Target, a carboxymuconolactone decarboxylase family protein from the Rhizobium/Agrobacterium group: MRLNPPRPDEYSEEQQTVHDEILQGPRGRVRGPLALWLHRPQLARHAQALGEYCRYGSSLPPMLSEIAVLALASIWRAELPWYSHQKDAIDHGVDVSVIEALRRHEEPDFKDEAALAVYRVVTELVKDRVLSEQTYHSAVGLIGKDGMVDLIGIIGYYTMIAMTVTAFELPLPEGVAKQFA

Starting minibinder: PSSSSSSSSYSEFREELLELLAELRDVDDDDDDGKDAGLDRIAEAILERYGDTSNAKSAIKYLRGYVEYAKDFDAEEVADQLLVLLNADDGDYV

Co-folded model of the target and the binder:
């Protein structure tokens, strides 16, 4: 790990305040990227609030959100967001065939048209940094304009997570096997 | 119960999963009762080792979905994925 999170016994007043805001929220814990971001408490406050919205307040059905997160984590080979969200994806009904295809960097065989549309938005934006007319209109037609804006929010937040994990080399928990080579 | 991350405890349960998964994989595709029994044995081993926790429920759901998805599955790969889910933290890193 290139940078350790601030130590709780050494928090500034502002770090303690933001830590407590996160702790009292739906996550109930401050670990990983959130703990690292406390080096800049105002960054941590705004980033965690966006993440909270993306996880708990998004207009997207959770199954679609989890597909987006896993697809993004796979493209980045970002172990920590993959690890954190694999269970959530299972719990929200993402097919195991989809999870396994994403883990192998293969296009899943989606039974749900909205799931395929979400996957393609993520893939095009993250890999190609463009979005084709066909993918845009298909996604909006299936998840609506509100869903599309929220999907961009998820992609943005989890790209920041993936960049944080990669830049600072945040480890998986002890004993957890890596998913990506 | 105090969960030790000792390599011998992890390795012992992994070997148990591999044995049970190999037995499940050897059941004929037409033998639905044999498949259910094999799945139940693995689920029972998970529940005995980890309790009826959220992690155990997710791991069992993954197992059932994987076996349905890939009939000639890789037992080592499935065991490793089950252990990732079984030892998952509460997922609040992000």
């Amino acid at each position: 790990m290139r940078l350790n999170p601030p130590r709780p016994d050494e928090y500034s007043e502002e770090q303690q305040t933001v830590h407590d805001e996160i702790l009292q929220g739906p996550r109930g814990r401050v670990r990983g990227p959130l703990a690292l971001w406390l080096h800049r408490p105002q960054l941590a406050r705004h980033a965690q609030a966006l993440g909270e919205y993306c996880r708990y307040g998004s207009s997207l059905p959770p199954m679609l959100s989890e597909i987006a997160v896993l697809a993004l984590a796979s493209i980045w080979r970002a172990e920590l967001p993959w690890y954190s969200h694999q269970k959530d994806a299972i719990d929200h009904g993402v097919d195991v065939s989809v999870i396994e295809a994403l883990r192998r960097h293969e296009e899943p065989d989606f039974k749900d048209e909205a799931a395929l549309a979400v996957y393609r938005v993520v893939t095009e934006l993250v890999k190609d940094r463009v979005l084709s007319e066909q993918t845009y209109h298909s996604a909006v037609g299936l998840i609506g304009k509100d869903g599309m804006v929220d999907l961009i929010g998820i992609i943005g937040y989890y790209t920041m997570i993936a960049m944080t994990v990669t830049a600072f080399e945040l480890p998986l928990p002890e004993g957890v096997a890596k998913q990506f080579a | 119960p105090s969960s030790s991350s000792s390599s011998s405890s992890y390795s012992e349960f992994r070997e148990e999963l591999l044995e049970l998964l190999a037995e499940l994989r050897d059941v004929d595709d037409d033998d639905d009762d044999g498949k259910d029994a094999g799945l139940d044995r693995i689920a029972e081993a998970i529940l005995e080792r980890y309790g009826d926790t959220s992690n155990a429920k997710s791991a069992i759901k993954y197992l059932r979905g994987y076996v349905e998805y890939a009939k000639d599955f890789d037992a080592e790969e499935v065991a490793d994925q089950l252990l990732v889910l079984l030892n998952a933290d509460d997922g609040d890193y992000v």

All structures and binding outcomes here were predicted by computer, and none was measured.

## Variant 1

Ser58→Glu + Tyr66→His + Asp89→Gly + Tyr93→Arg was predicted to bind far less tightly than the parent sequence, initially the starting design. Binder Ser58 and Tyr66, in helix 3, had hydrogen-bonded to target Asp91 and Arg104, respectively. In the binder's C-terminal tail, Asp89 and Tyr93 had both contacted target Arg31. The variant had no reliable pose, but new charges facing like charges may have contributed.

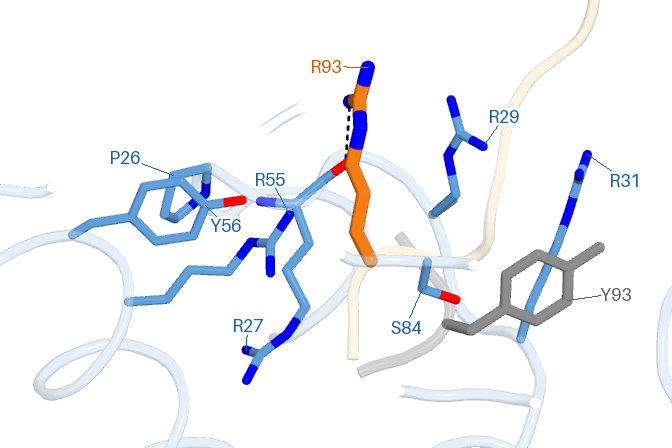
Tyr93→Arg, with the old side chain gray, the new one orange, and target residues including Arg27, Arg29 and Arg31 blue. The close-ups each come from a single predicted structure, whose polar contacts are dashed; the description keeps to bonds found in a majority of the models.

## Variant 2

For Ser58→Thr + Tyr66→Asp + Val84→Leu + Leu85→Ile, predicted affinity fell sharply. Binder Thr58 added packing against target Ile90, but Ile85, in helix 4, lost target Lys87. Binder Asp66 gave up tyrosine's contacts with target Glu100 and Arg104, perhaps because a short acid was a poor neighbor for glutamate.

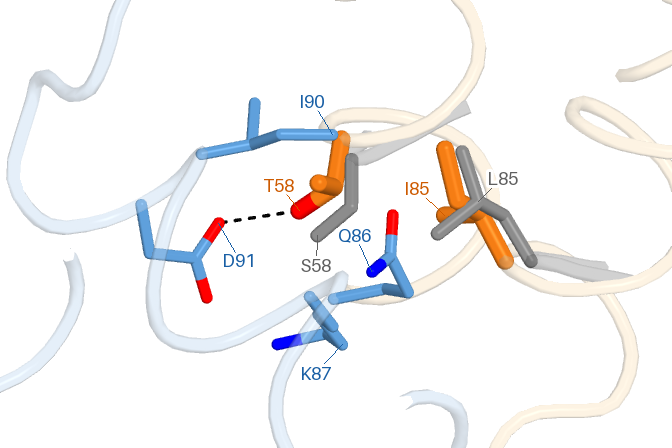
Ser58→Thr and Leu85→Ile beside target Lys87, Ile90 and Asp91.

## Variant 3

The predicted affinity of Ser5→Ile + Gln81→His + Asp89→Ala + Asp92→Asn trailed the parent's by a wide margin. Neutralizing the two binder aspartates removed salt bridges to target Arg31 and Arg55, although Asn92 formed hydrogen bonds instead. Binder His81 lost glutamine's hydrogen bonds to target Gln86 and Gln179. Position 5 made no lasting contact.

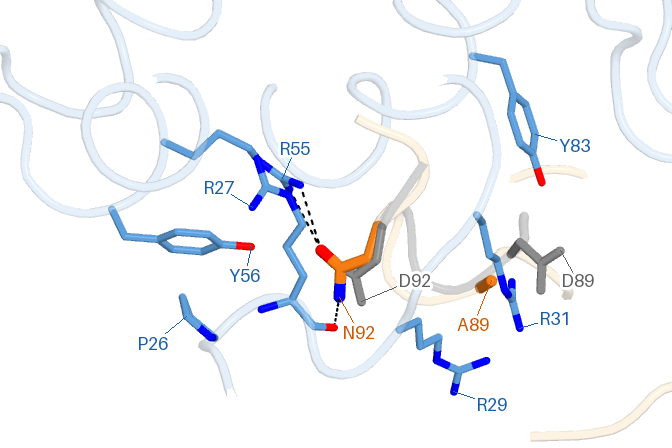
Asp92→Asn and Asp89→Ala near target Arg31, Arg55 and Tyr83.

## Variant 4

Asn55→Asp + Tyr69→Phe + Asp92→Gln + Tyr93→Gly was predicted to be strongly detrimental. Binder Tyr93 had rested against target Arg31, Leu80, Tyr83 and Pro173, and glycine had no side chain to replace it. Binder Gln92 lost the salt bridge to target Arg55. Modest new packing by binder Asp55 and Phe69 apparently could not compensate.

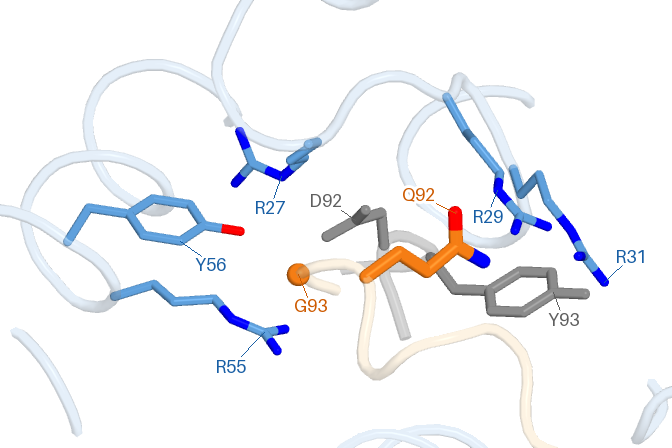
Tyr93→Gly and Asp92→Gln near target Arg31 and Arg55, with the old binder laid onto the new pose.

## Variant 5

Ser54→Glu + Gln81→Trp + Val84→Tyr + Val94→Met was expected to bind much more weakly than the parent. The larger residues at binder positions 81, 84 and 94 all gained contacts, with Met94 reaching target Leu80 and Pro81. However, binder Glu54 lost serine's hydrogen bond to target Lys87, and other helix 3 contacts disappeared. The added bulk may have unsettled that helix.

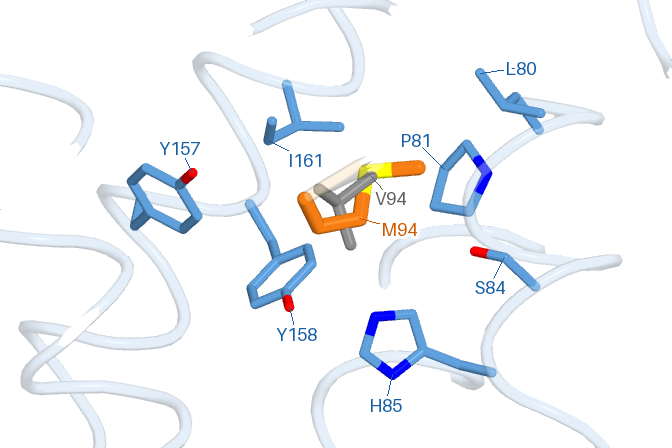
Val94→Met among target Leu80, Pro81, Tyr158 and Ile161.

## Variant 6

With Tyr69→Trp + Glu77→Asn + Leu85→Pro + Asp89→Glu, computed affinity dropped steeply, and no dependable pose emerged. Binder Glu77 had paired with target Arg103 and Arg104, and binder Leu85 had lain against target Lys87 and Ile90. Asparagine removed the charge, while proline, which lacks a backbone NH, may have distorted helix 4.

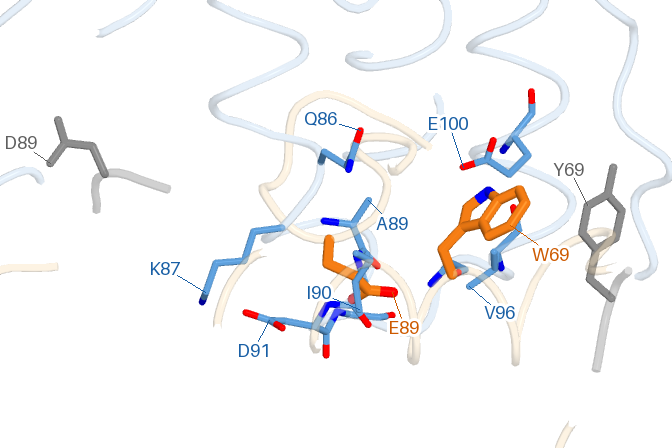
Asp89→Glu and Tyr69→Trp laid onto the earlier pose, with target Lys87, Ile90 and Glu100.

## Variant 7

The predicted affinity of Ser58→Thr + Asp80→Glu + Ala88→His + Val94→Asp exceeded the parent's, so this became the parent sequence. Binder Val94 had packed against target Tyr158 and Ile161. Aspartate instead formed salt bridges with target Arg27 and Arg55 and a hydrogen bond with Tyr157, suggesting that this pocket rewarded negative charge.

Binder His88, replacing a marginal alanine, packed against target Tyr83 and Lys87 and hydrogen-bonded to the Tyr83 backbone. Binder Thr58 again reached target Ile90, while Glu80 only grazed the target. No substitution was tested alone, so the credit could not be assigned.

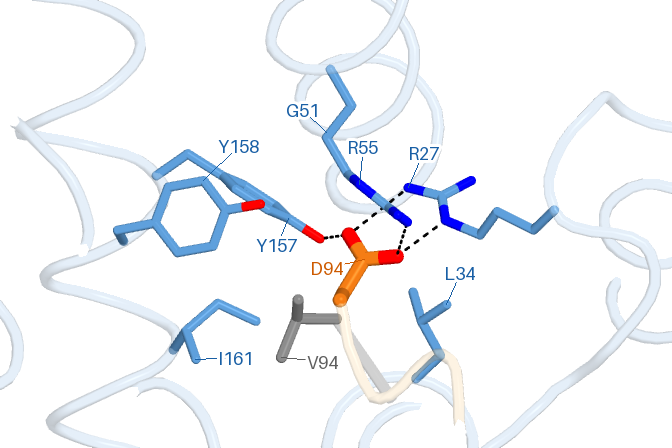
Val94→Asp among target Arg27, Arg55 and Tyr157.

## Variant 8

Tyr62→Lys + Glu77→Leu + Leu85→Arg + Asp94→Gln was judged highly detrimental to predicted binding. It removed two bridging acids, the ring that covered target Ile90 and Val96, and the leucine beside target Lys87. The model found no trustworthy pose, leaving the replacements' contacts unknown.

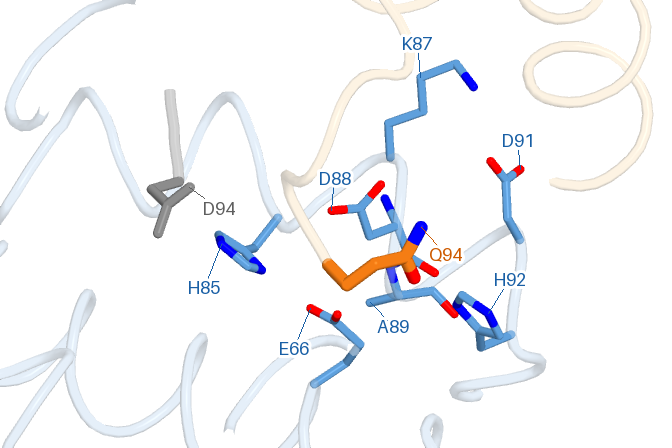
Asp94→Gln laid onto the earlier pose, with target His85, Lys87 and Asp88.

## Variant 9

Thr58→Arg + Tyr69→Arg + Glu77→Tyr + Tyr93→Ile was predicted to bind less tightly than the parent. Binder Arg58 gained a salt bridge to target Asp91, but Tyr77 lost the one to target Arg104. Binder Arg69 no longer packed against target Glu100, and Ile93 lost target Pro173, suggesting that the rings had covered these surfaces better.

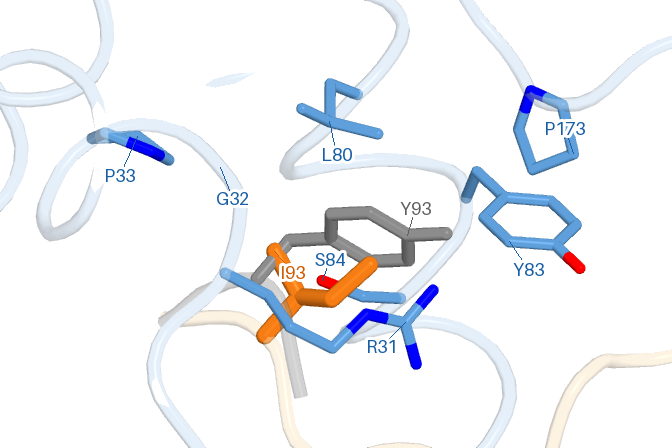
Tyr93→Ile near target Arg31, Leu80 and Pro173.

## Variant 10

For Ser54→Ala + Gln81→Asn + Leu85→Ala + Gly91→Ile, modelled affinity went far down. Shortening binder residues 54, 81 and 85 removed hydrogen bonds to target Lys87, Gln86, Arg103 and Gln179, along with packing against Ile90. Binder Ile91 settled against target Arg31, possibly displacing Asp89 and Tyr93, which both lost their hold on it.

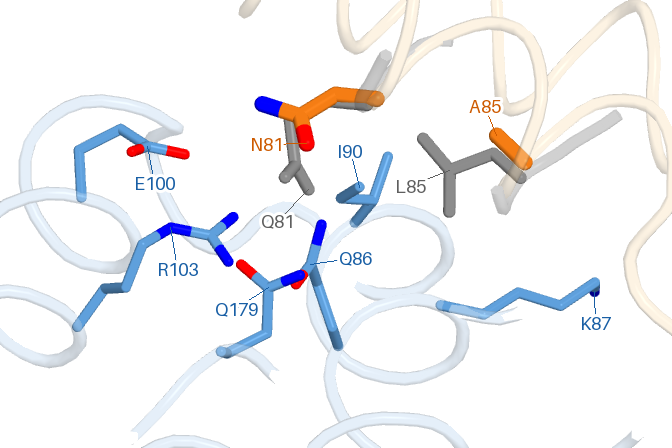
Gln81→Asn and Leu85→Ala facing target Gln86, Lys87, Ile90 and Arg103.

## Variant 11

The expected affinity of Asn55→Gly + Tyr66→Trp + Asp92→Glu + Asp94→Gln fell short of the parent's. Binder Gly55 stayed peripheral, Trp66 preserved tyrosine's packing, and Glu92 kept the bridge to target Arg55 but approached target Asp88, a like charge. Neutral Gln94 lost both of aspartate's salt bridges, a plausible cost.

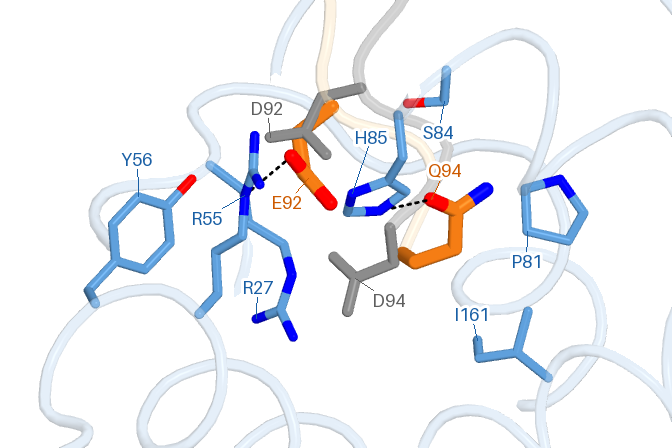
Asp94→Gln and Asp92→Glu near target Arg27, Arg55 and His85.

## Variant 12

Gly65→Pro + Tyr66→Met + Leu85→Val + Asp89→Glu was computed to be severely detrimental. Binder Met66 lost target Val96 and Val85 lost target Ile90, thinning the hydrophobic contact. Binder Glu89 retained the salt bridge to target Arg31. Pro65 touched target Val96 but may have strained the binder's helix 3.

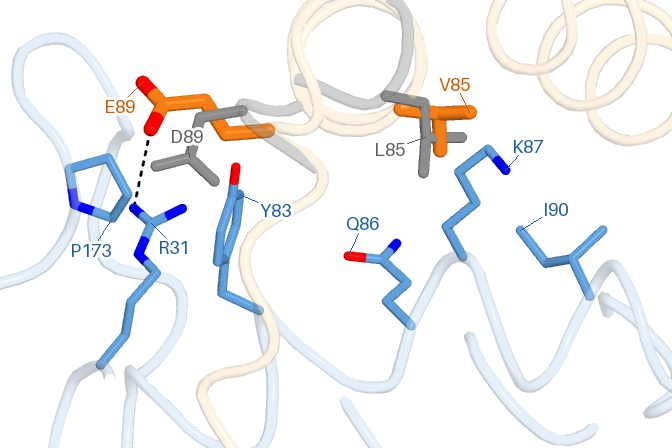
Asp89→Glu and Leu85→Val near target Arg31, Lys87 and Ile90.

## Variant 13

Thr58→Pro + Val84→Leu + His88→Tyr + Asp89→Met was predicted to bind far more weakly than the parent. Binder Leu84 and Tyr88 kept their predecessors' packing. Pro58, however, lost the hydrogen bond to target Asp91, and uncharged Met89 lost the salt bridge to target Arg31. Packing alone apparently did not suffice.

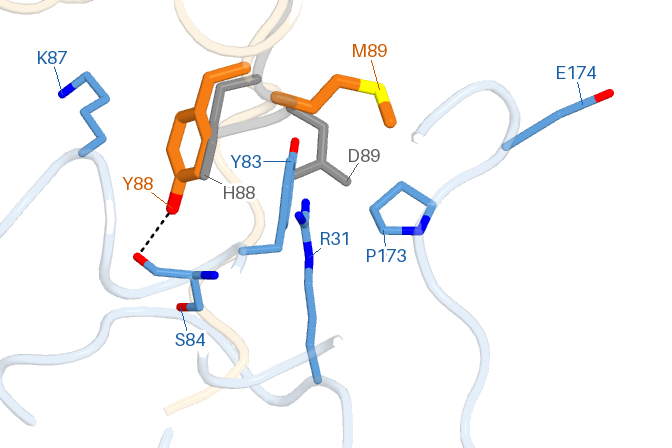
His88→Tyr and Asp89→Met near target Arg31, Tyr83 and Ser84.

## Variant 14

With Lys61→Thr + Ala79→Phe + Val84→Ile + Tyr93→Trp, predicted affinity rose, and all four substitutions entered the parent sequence. Binder Trp93 kept tyrosine's contacts with target Arg31, Leu80 and Pro173 and added Ser84, so the larger ring may have filled the site better.

Binder Thr61 still packed against target Ile90, though without lysine's backbone hydrogen bond. Ile84 stayed on target Tyr83, and Phe79 made no stable contact. Elsewhere, binder Tyr66 and Asp92 gained hydrogen bonds to target Arg104 and Tyr56, so the benefit could not be pinned on tryptophan.

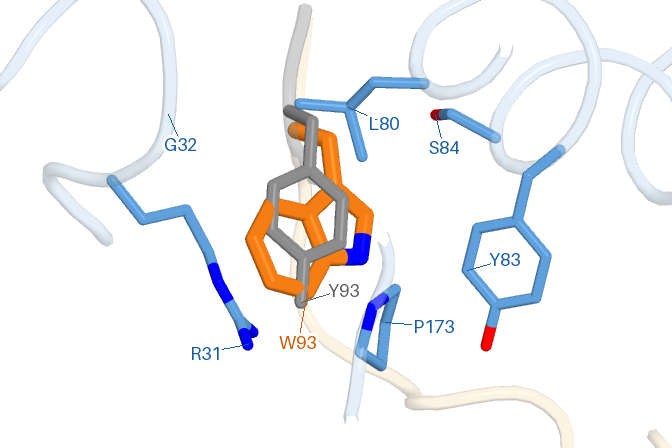
Tyr93→Trp among target Arg31, Leu80, Ser84 and Pro173.

## Variant 15

The modelled affinity of Glu77→Asp + Ile84→Met + Leu85→Ile + Asp94→Asn trailed the parent's. Binder Asp77 kept its salt bridges and Met84 gained contacts, but Ile85 largely withdrew from target Gln86, Lys87 and Ile90. Binder Asn94, similar in size to aspartate, lost the bridges to target Arg27 and Arg55, again suggesting that charge mattered there.

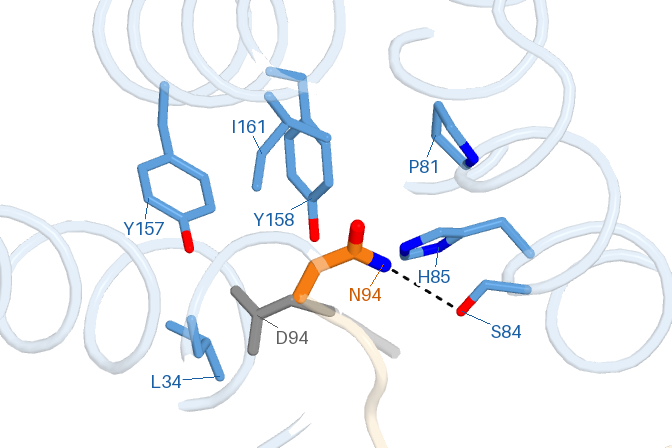
Asp94→Asn near target Ser84, His85 and Tyr157.

## Variant 16

Glu80→Met + Ile84→Val + Asn87→Ser + Asp92→Glu was predicted to be detrimental. The first three substitutions scarcely changed their own contacts. Binder Glu92 kept its bridge to target Arg55, but binder Asp94 lost its own, perhaps because the longer acid shifted the tail. The contacts only partly explained the decline.

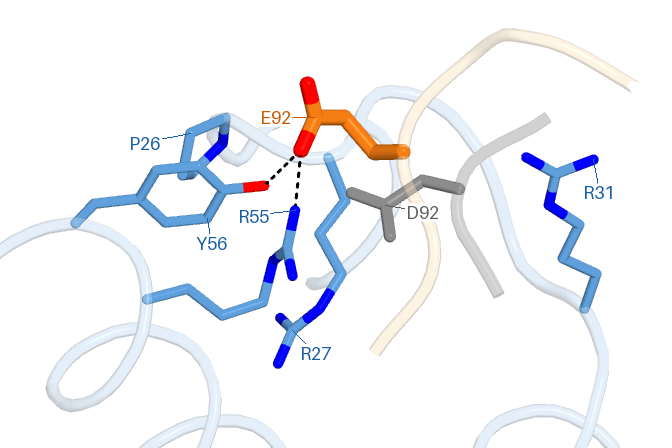
Asp92→Glu near target Arg27, Arg55 and Tyr56.

## Variant 17

Asn55→Gln + Tyr66→Asn + Ile84→Val + Asp92→Asn was expected to bind less tightly than the parent. Binder positions 55 and 84 behaved as before. Asn66 lost the hydrogen bond to target Arg104 and most packing against Val96 and Glu100, while Asn92 traded the target Arg55 salt bridge for hydrogen bonds.

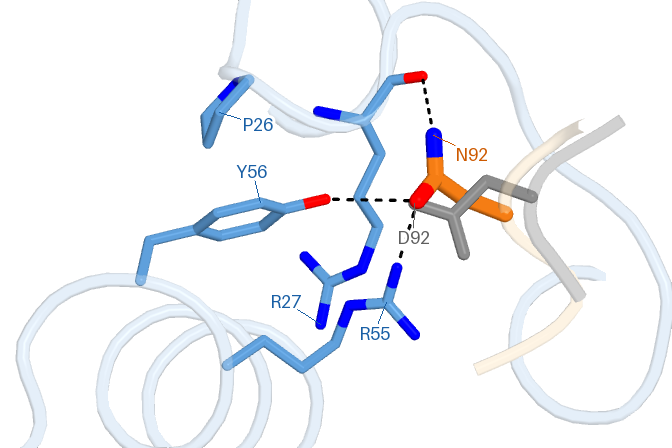
Asp92→Asn near target Arg27, Arg55 and Tyr56.

## The design and its target

The best design was variant 14, which also carried the substitutions of variant 7. It had a confidently modelled interface and was predicted to bind far better than the starting design.

Final sequence: PSSSSSSSSYSEFREELLELLAELRDVDDDDDDGKDAGLDRIAEAILERYGDTSNAKTAITYLRGYVEYAKDFDAEEVFEQLLILLNHDDGDWD

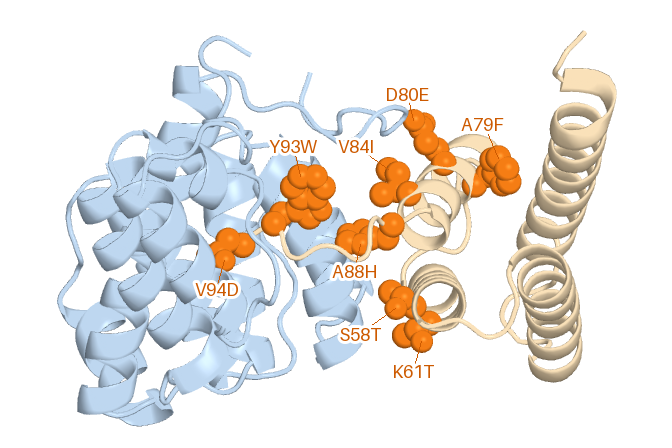
The final complex, with the target pale blue, the binder pale orange, and side chains differing from the start as orange spheres.

Because substitutions came in groups, preferences at single positions remained inferences. In the binder's tail, the predictions favored aspartates at 89, 92 and 94, facing target Arg31, Arg55 and Arg27. They also favored a large aromatic at 93 against target Leu80 and Pro173, and histidine at 88 beside target Tyr83.

Along the binder's helices, they favored Leu85 and the rings of Tyr62, Tyr66 and Tyr69 over the target surface running from Lys87 and Ile90 to Val96 and Glu100. Small hydroxyl-bearing residues at binder 54 and 58 suited target Lys87 and Asp91, binder Gln81 reached target Gln86 and Gln179, and an acid at binder 77 matched target Arg103 and Arg104.

The predictions disfavored variants that neutralized the tail's acids, removed interface rings, replaced Leu85 or put proline into a helix. Extra contacts gained at the expense of these features did not improve predicted binding.